The target is epoxyqueuosine reductase QueH from Dehalococcoides mccartyi.

Target sequence: MAPKLLLHGCCAHCTAYSFKYWQEQGFAVSVYWYNPNIHPFMEHQSRLEAMRKLSAEMGFELITEPSYHMAEYFKNVSANVDGRCRICFDMRLGQTAAYAAGHGYEYFSSSLFISPHQKHQDAVCSAEALAKETGVRFAYADLRKRYSDSRHITKPLDLYRQQYCGCVYSEYERFGKPNSPA

Starting antibody Fv, numbered sequentially along each chain: VH: EVQLLESGGGLVQPGGSLRLSCAASGFTFSAYEMSWVRQAPGKGLEWVSDISNSGWTIYYADSVKGRFTISRDNSKNTLYLQMNSLRAEDTAVYYCARDRGLWSGYDFDYWGQGTTVTVSS VL: QAVLTQPASLSASPGASASLTCTLRSGINVGTYRIYWYQQKPGSPPQYLLRYKSDSDKQQGSGVPSRFSGSKDASANAGILLISGLQSEDEADYYCMIWYSKAYVFGGGTKLTVL

Backbone model:
Amino acid sequence: MAPKLLLHGCCAHCTAYSFKYWQEQGFAVSVYWYNPNIHPFMEHQSRLEAMRKLSAEMGFELITEPSYHMAEYFKNVSANVDGRCRICFDMRLGQTAAYAAGHGYEYFSSSLFISPHQKHQDAVCSAEALAKETGVRFAYADLRKRYSDSRHITKPLDLYRQQYCGCVYSEYERFGKPNSPA
Amino acid sequence: EVQLLESGGGLVQPGGSLRLSCAASGFTFSAYEMSWVRQAPGKGLEWVSDISNSGWTIYYADSVKGRFTISRDNSKNTLYLQMNSLRAEDTAVYYCARDRGLWSGYDFDYWGQGTTVTVSS
Amino acid sequence: QAVLTQPASLSASPGASASLTCTLRSGINVGTYRIYWYQQKPGSPPQYLLRYKSDSDKQQGSGVPSRFSGSKDASANAGILLISGLQSEDEADYYCMIWYSKAYVFGGGTKLTVL
């Protein structure tokens, strides 16, 4: 039996190659959607719909967390906005690892590890600590040099294309500064 | 065959320093977390410190925080423990232990023979 | 107030069974922890025996005889190492361990004597 891996999907564009990579490594891969960091709600829904289209195209199981937990995100982040990325990783990867532990997944990982724009070491540290706490193995590969391969898979699918990292803080950072592109 | 070989133990005065090394072979070192575990004469096992395979996540026992520093060099398949401000209660056999790996292995599934540290005036 | 408590000693006859307990402190639920067991003979490093969380989440160490097994007693809040068919070579110190509060914690160990 192929070992089961639960892959947190941060977005469709990061997930396409990440899924393919772990499948090629011999895992039975399911993709887990839990992204309370994406705002506003309609942006979250647009990104989730892109993931659903990718799931249909690539044939992977997509598991969605029934609750969005936006309010919990802001409760955890609001006292330390400058340090929010680690808190965000802990929430998203923590839910993924907990689901994996409760549903017979020996391994977890994330499409975060293909992104050239994420705080990679902070995400790795978050996942390593969660693996320790839950007993689920963290399957790690640095896929940042493969991001273009993921975009190669998703470009023909004409999926919704996000324009900022996900949270309203990152939206303001991208678009709210003087001389920012329109 | 998994092998772990500790070295660097010896006799040191209180307040002194030692650096322990553990040479690893027979497995992909960079795929495994590593720990130091010590045992005082006639006493039980006490965990000292753990370092993740990446070297980015580190834990210490409260009894050694601020005095001991764990590190690893994956290119040399070697684990280190820098011990400063040594006290009599640090006297023990120090074991290098392999922790869980990325693909296989279980917590402390292989141990070295140990190296003896004696802190005495 | 120790996180893990083990009896200091236990004696049993050859061919009998020994049940070694590892009791978690009040307020820590044994059901949520993976309990690791190690054997140590005089003059030697510890050796990994097995781990146990549940019947669907357990693992036997390489070369460890099947007469060693793990279980839990929820009413006593304890992990159990069962050694059946005791042999003289089973005389050793036995330690339990868990990952708790960002630390590995060992029990104090049980000296098993086979008489």
């Amino acid at each position: 039996m192929a070992p089961k891996l639960l892959l947190h999907g941060c977005c469709a564009h990061c997930t396409a190659y990440s899924f393919k990579y772990w499948q090629e490594q011999g895992f039975a891969v399911s993709v887990y959607w839990y992204n309370p960091n994406i705002h506003p709600f309609m942006e979250h829904q647009s990104r989730l719909e892109a993931m659903r289209k990718l799931s249909a195209e690539m044939g992977f199981e997509l598991i969605t967390e029934p609750s969005y937990h936006m309010a919990e995100y802001f409760k955890n982040v609001s006292a330390n906005v400058d340090g929010r990325c680690r808190i965000c990783f802990d929430m998203r990867l923590g839910q993924t690892a907990a689901y994996a532990a409760g549903h017979g997944y020996e391994y977890f990982s994330s499409s975060l590890f293909i992104s050239p724009h994420q705080k990679h070491q902070d995400a790795v540290c978050s996942a390593e600590a969660l693996a320790k706490e839950t007993g689920v193995r963290f399957a790690y590969a640095d896929l940042r040099k493969r991001y273009s391969d993921s975009r190669h898979i998703t470009k023909p699918l004409d999926l919704y294309r996000q324009q900022y990292c996900g949270c309203v803080y990152s939206e303001y950072e991208r678009f709210g500064k003087p001389n920012s592109p329109a | 065959e998994v092998q772990l070989l500790e070295s660097g133990g010896g006799l040191v005065q209180p307040g002194g320093s030692l650096r322990l090394s553990c040479a690893a072979s027979g497995f992909t070192f960079s795929a495994y977390e590593m720990s130091w575990v010590r045992q005082a004469p006639g006493k039980g096992l006490e965990w000292v410190s753990d370092i993740s395979n990446s070297g980015w996540t580190i834990y210490y026992a409260d009894s050694v925080k601020g005095r001991f520093t764990i590190s690893r060099d994956n290119s040399k398949n070697t684990l280190y423990l820098q011990m400063n401000s040594l006290r009599a209660e640090d006297t023990a056999v120090y074991y290098c232990a392999r922790d869980r790996g990325l693909w296989s292995g279980y917590d402390f599934d292989y141990w070295g023979q140990g190296t003896t540290v004696t802190v005495s005036s | 107030q120790a996180v893990l408590t083990q009896p200091a000693s236990l004696s049993a006859s050859p061919g009998a069974s020994a049940s070694l307990t590892c009791t978690l402190r009040s307020g820590i639920n044994v059901g949520t922890y993976r309990i690791y067991w190690y054997q140590q003979k005089p003059g030697s490093p510890p050796q990994y025996l097995l781990r146990y969380k549940s019947d669907s989440d357990k693992q036997q160490g390489s070369g460890v005889p099947s007469r060693f097994s793990g279980s839990k007693d929820a009413s006593a809040n304890a992990g159990i190492l069962l050694i059946s068919g005791l042999q003289s070579e089973d005389e050793a110190d036995y330690y339990c361990m868990i990952w708790y509060s960002k630390a590995y914690v060992f029990g104090g160990g049980t000296k098993l004597t086979v008489l």

All structures and binding effects here are computed predictions, not experimental findings.

The first variant carries heavy p.Trp56Ile, replacing a CDR-H2 tryptophan that rests against the target's helical Gln121 and Val124. Adding this substitution should make binding weaker. Isoleucine keeps both contacts and reaches target Cys125, while light Arg34 loses a hydrogen bond to the backbone of target Thr134. A broad indole probably covers this helix better than a small branched chain. The starting design remains the incumbent.

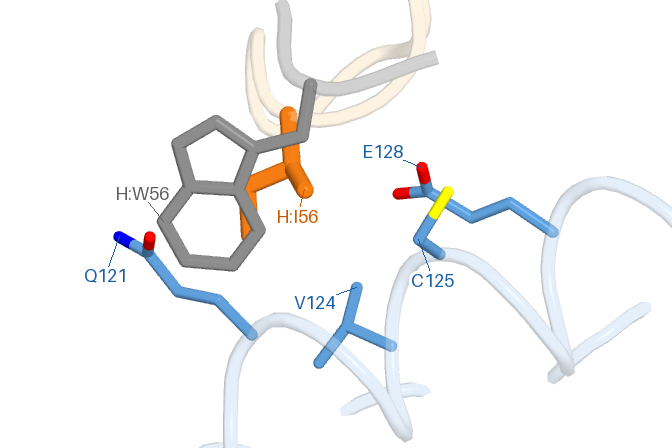
Heavy p.Trp56Ile beside target Gln121, Val124, Cys125 and Glu128, with the old side chain gray, the new one orange and target residues blue. Each close-up shows one of several predicted models, with close polar atoms joined by dashes; the text follows the consensus of the predictions, so the two can differ.

Heavy p.Asn53Tyr enlarges a CDR-H2 residue that only grazes target Glu128. The substitution is predicted to be neutral with respect to affinity. The ring lies against Glu128, but covering a charged side chain may offer little reward.

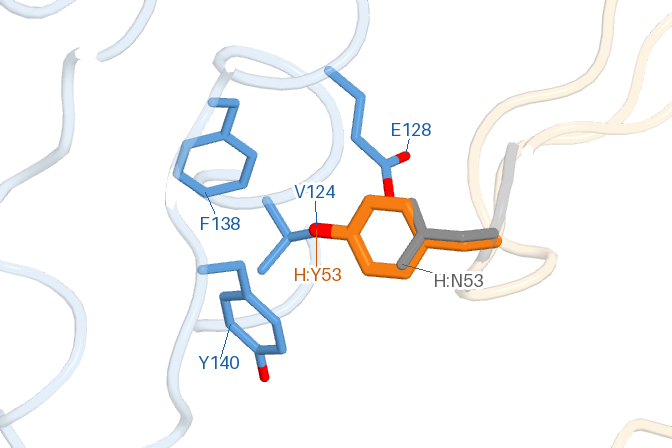
Heavy p.Asn53Tyr with target Val124, Glu128, Phe138 and Tyr140.

Heavy p.Ala31Lys + p.Asn53Ser + p.Tyr106Asp alters all three heavy CDRs. Ala31 has no stable partner, while Asn53 and Tyr106 brush target Glu128 and Arg137, respectively. The modelled effect on binding is neutral. Ser53 remains marginal, Lys31 and Asp106 engage nothing consistently, and light Arg34 loses its bond to target Thr134.

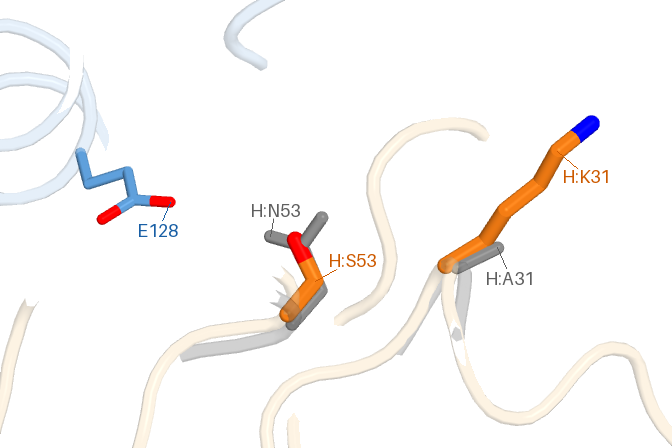
Heavy p.Ala31Lys + p.Asn53Ser with target Glu128.

Heavy p.Ala31His + p.Asn53Ser again replaces the unengaged alanine and the asparagine bordering target Glu128. This variant's predicted affinity increases, and it becomes the incumbent. His31 finds no lasting partner and Ser53 only skims Glu128, so the contacts do not explain the gain.

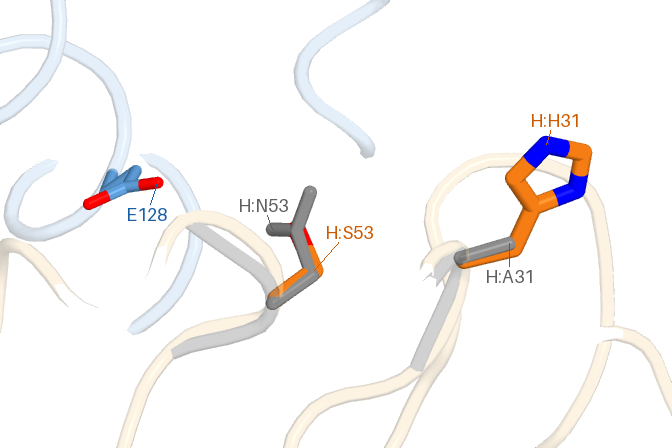
Heavy p.Ala31His + p.Asn53Ser with target Glu128.

Heavy p.His31Lys exchanges that noncontacting CDR-H1 histidine for a cation. Adding it should make binding slightly weaker. Lysine also stays clear of the target, and heavy Trp103 loses contact with target Ala139, so any influence is presumably indirect.

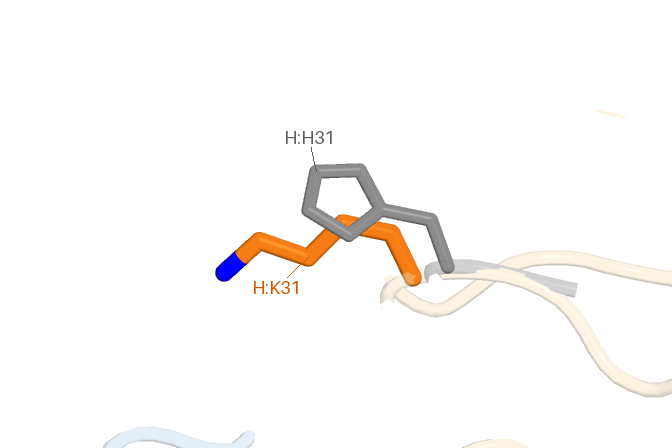
Heavy p.His31Lys, with no target residue near enough to draw.

Heavy p.His31Lys + p.Leu102Tyr + p.Tyr106Asp combines the same lysine with CDR-H3 changes. Leu102 lies loosely by target Tyr107, Arg137, Phe138 and Tyr140, and heavy Tyr106 by target Arg137. Together the substitutions reduce computed affinity. Heavy Tyr102 hydrogen-bonds to target Glu128 and meets Phe138 and Tyr140, and heavy Asp106 pairs with target Arg137. However, heavy Gly101 loses its backbone bond to that arginine, suggesting that the new contacts come at the expense of the loop's fit.

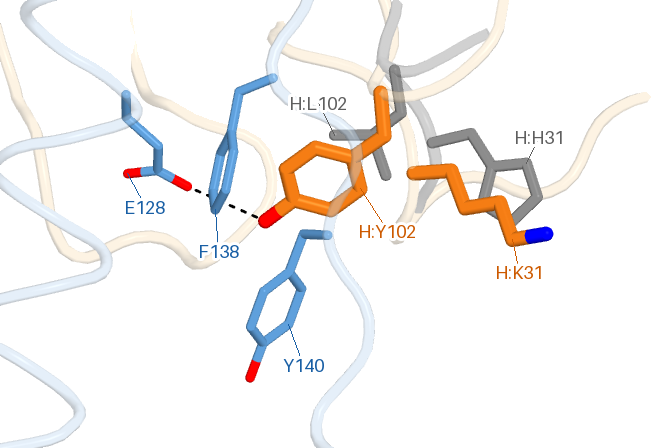
Heavy p.His31Lys + p.Leu102Tyr with target Glu128, Phe138 and Tyr140.

The next variant is heavy p.Ser104Lys + p.Tyr106Glu + light p.Asp57Asn. Heavy Ser104 makes a backbone hydrogen bond to target Arg137, which heavy Tyr106 scarcely reaches; light Asp57 has no regular partner. The predicted effect is neutral. Lys104 preserves the bond, as main-chain bonding allows, and Glu106 forms a salt bridge with the arginine. Heavy Arg100 also approaches target Arg137, and their repulsion may offset the attraction.

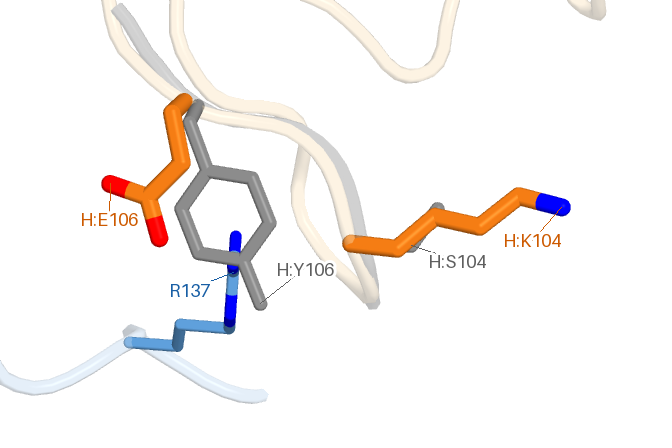
Heavy p.Ser104Lys + p.Tyr106Glu with target Arg137.

Heavy p.Ser54Thr + p.Tyr106Glu + light p.Asp57Asn repeats two of those substitutions and replaces a CDR-H2 serine that hydrogen-bonds to target Glu128. Modelled affinity increases, and all three enter the incumbent. Threonine keeps the bond and, with its extra methyl group, gains contact with target Tyr140. Heavy Glu106 again pairs with target Arg137. Comparison with the preceding variant points to Thr54, although the two also differ at heavy position 104.

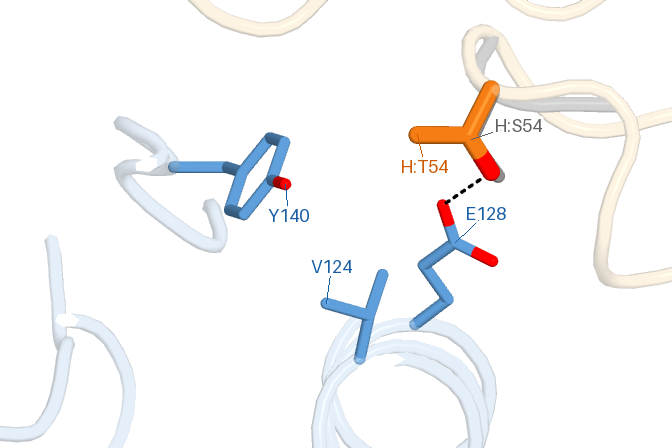
Heavy p.Ser54Thr with target Val124, Glu128 and Tyr140.

Heavy p.Ser30Lys + p.His31Asp places opposite charges at two CDR-H1 positions without persistent target contacts. Adding the pair should make binding slightly tighter, and both are carried forward. Neither new residue engages the target, leaving the small gain unexplained.

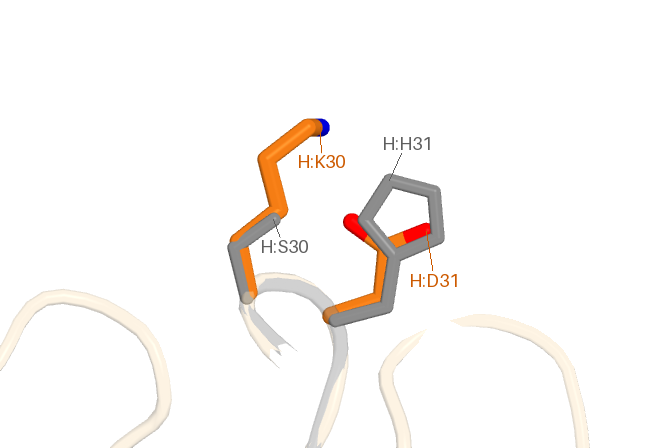
Heavy p.Ser30Lys + p.His31Asp, with no target residue near enough to draw.

Heavy p.Lys30Ser + p.Asp31Lys + p.Thr54Ser changes that outlying pair and the threonine touching target Glu128 and Tyr140. These substitutions reduce expected affinity. Ser54 retains the hydrogen bond but gives up Tyr140. Lost packing is a plausible cause, though the CDR-H1 changes may share responsibility.

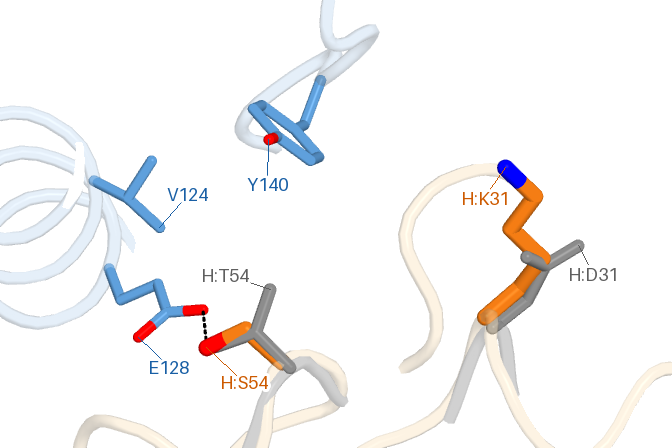
Heavy p.Asp31Lys + p.Thr54Ser with target Val124, Glu128 and Tyr140.

Heavy p.Lys30Ser + p.Thr54Val + light p.Thr32Lys replaces the same heavy threonine along with two residues lacking stable contacts. The computed effect is detrimental. Valine, similar in shape, still meets target Tyr140 but has no hydroxyl for Glu128. Heavy Trp103 also loses target Phe27. The missing hydrogen bond probably contributes, but this variant does not isolate it.

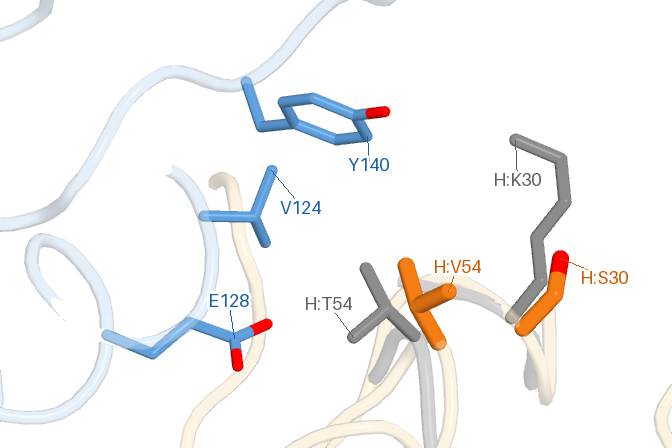
Heavy p.Lys30Ser + p.Thr54Val with target Val124, Glu128 and Tyr140.

Heavy p.Lys30Ser + p.Leu102Ile + light p.Thr32Lys joins the same peripheral changes to one at the leucine skirting target Tyr107, Arg137, Phe138 and Tyr140. The variant's predicted affinity decreases. Isoleucine remains loosely engaged, adding a glancing contact with target Ala139, and heavy Glu106 regains a salt bridge to target Arg137 that the incumbent lacks. These contacts do not account for the decline.

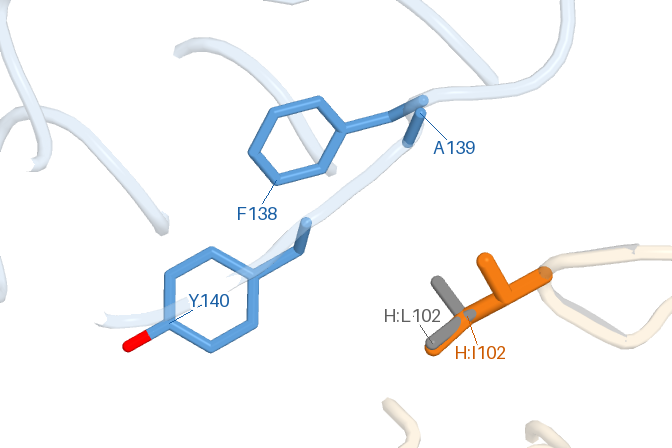
Heavy p.Leu102Ile with target Phe138, Ala139 and Tyr140.

Heavy p.Leu102Val alone shortens that loosely held leucine. Binding should be about the same, and the incumbent stays. Valine brushes target Ala139 instead of Tyr140, suggesting that these faint contacts contribute little.

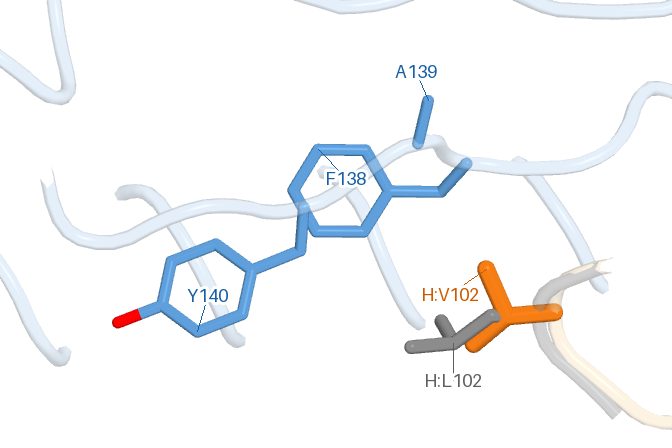
Heavy p.Leu102Val with target Phe138, Ala139 and Tyr140.

Light p.Thr32Lys alone changes a CDR-L1 residue with no settled partner. The substitution is neutral with respect to modelled affinity and is not retained. Lysine is equally unengaged, so the earlier losses in variants containing it more likely arise from their heavy substitutions.

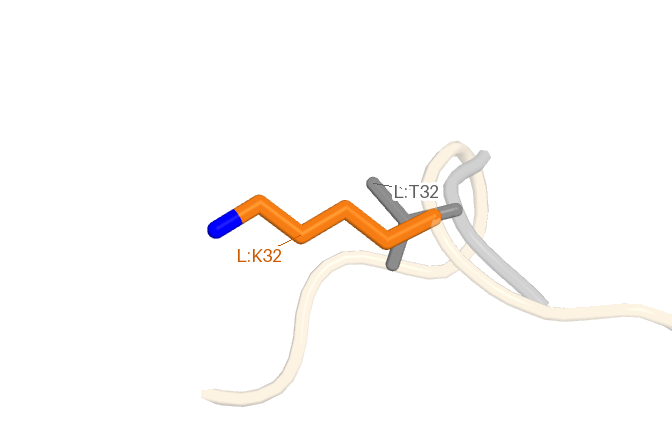
Light p.Thr32Lys, with no target residue near enough to draw.

The best design carries heavy p.Ser30Lys + p.Ala31Asp + p.Asn53Ser + p.Ser54Thr + p.Tyr106Glu + light p.Asp57Asn. It is predicted to bind far better than the start, with a confidently modelled interface.

Final sequence: VH: EVQLLESGGGLVQPGGSLRLSCAASGFTFKDYEMSWVRQAPGKGLEWVSDISSTGWTIYYADSVKGRFTISRDNSKNTLYLQMNSLRAEDTAVYYCARDRGLWSGEDFDYWGQGTTVTVSS VL: QAVLTQPASLSASPGASASLTCTLRSGINVGTYRIYWYQQKPGSPPQYLLRYKSDSNKQQGSGVPSRFSGSKDASANAGILLISGLQSEDEADYYCMIWYSKAYVFGGGTKLTVL

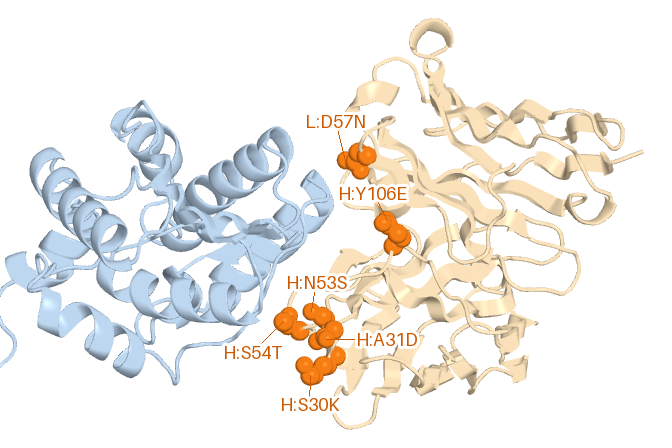
The final complex, with the target pale blue, the binder pale orange and side chains that differ from the start as orange spheres.

The predictions favor a binder that surrounds two charged helical residues of the target, Lys132 and Glu128. The lysine takes carboxylates from heavy Glu33 and Asp50 and aromatic cover from heavy Tyr59, light Trp99 and light Tyr104. The glutamate takes hydrogen bonds from the small hydroxyl residues at heavy 52, 54 and 57, with threonine apparently best at 54 because it also reaches target Tyr140.

Large aromatics supply further packing: heavy Trp56 against target His120, Gln121 and Val124, and heavy Trp103 against target Trp22, Phe27, Tyr107 and Ala139. Heavy Gly101, Ser104 and Gly105 hold target Arg137 through backbone hydrogen bonds, whereas the salt bridge from heavy Glu106 comes and goes and is absent from the final model.

Within the heavy chain, the predictions favor leucine or valine at 102 and retaining Lys30 with Asp31. They disfavor isoleucine at 56 and, mildly, lysine at 31. Losing the hydroxyl at 54 or placing tyrosine or isoleucine at 102 also looks unfavorable, although that evidence comes only from combined substitutions.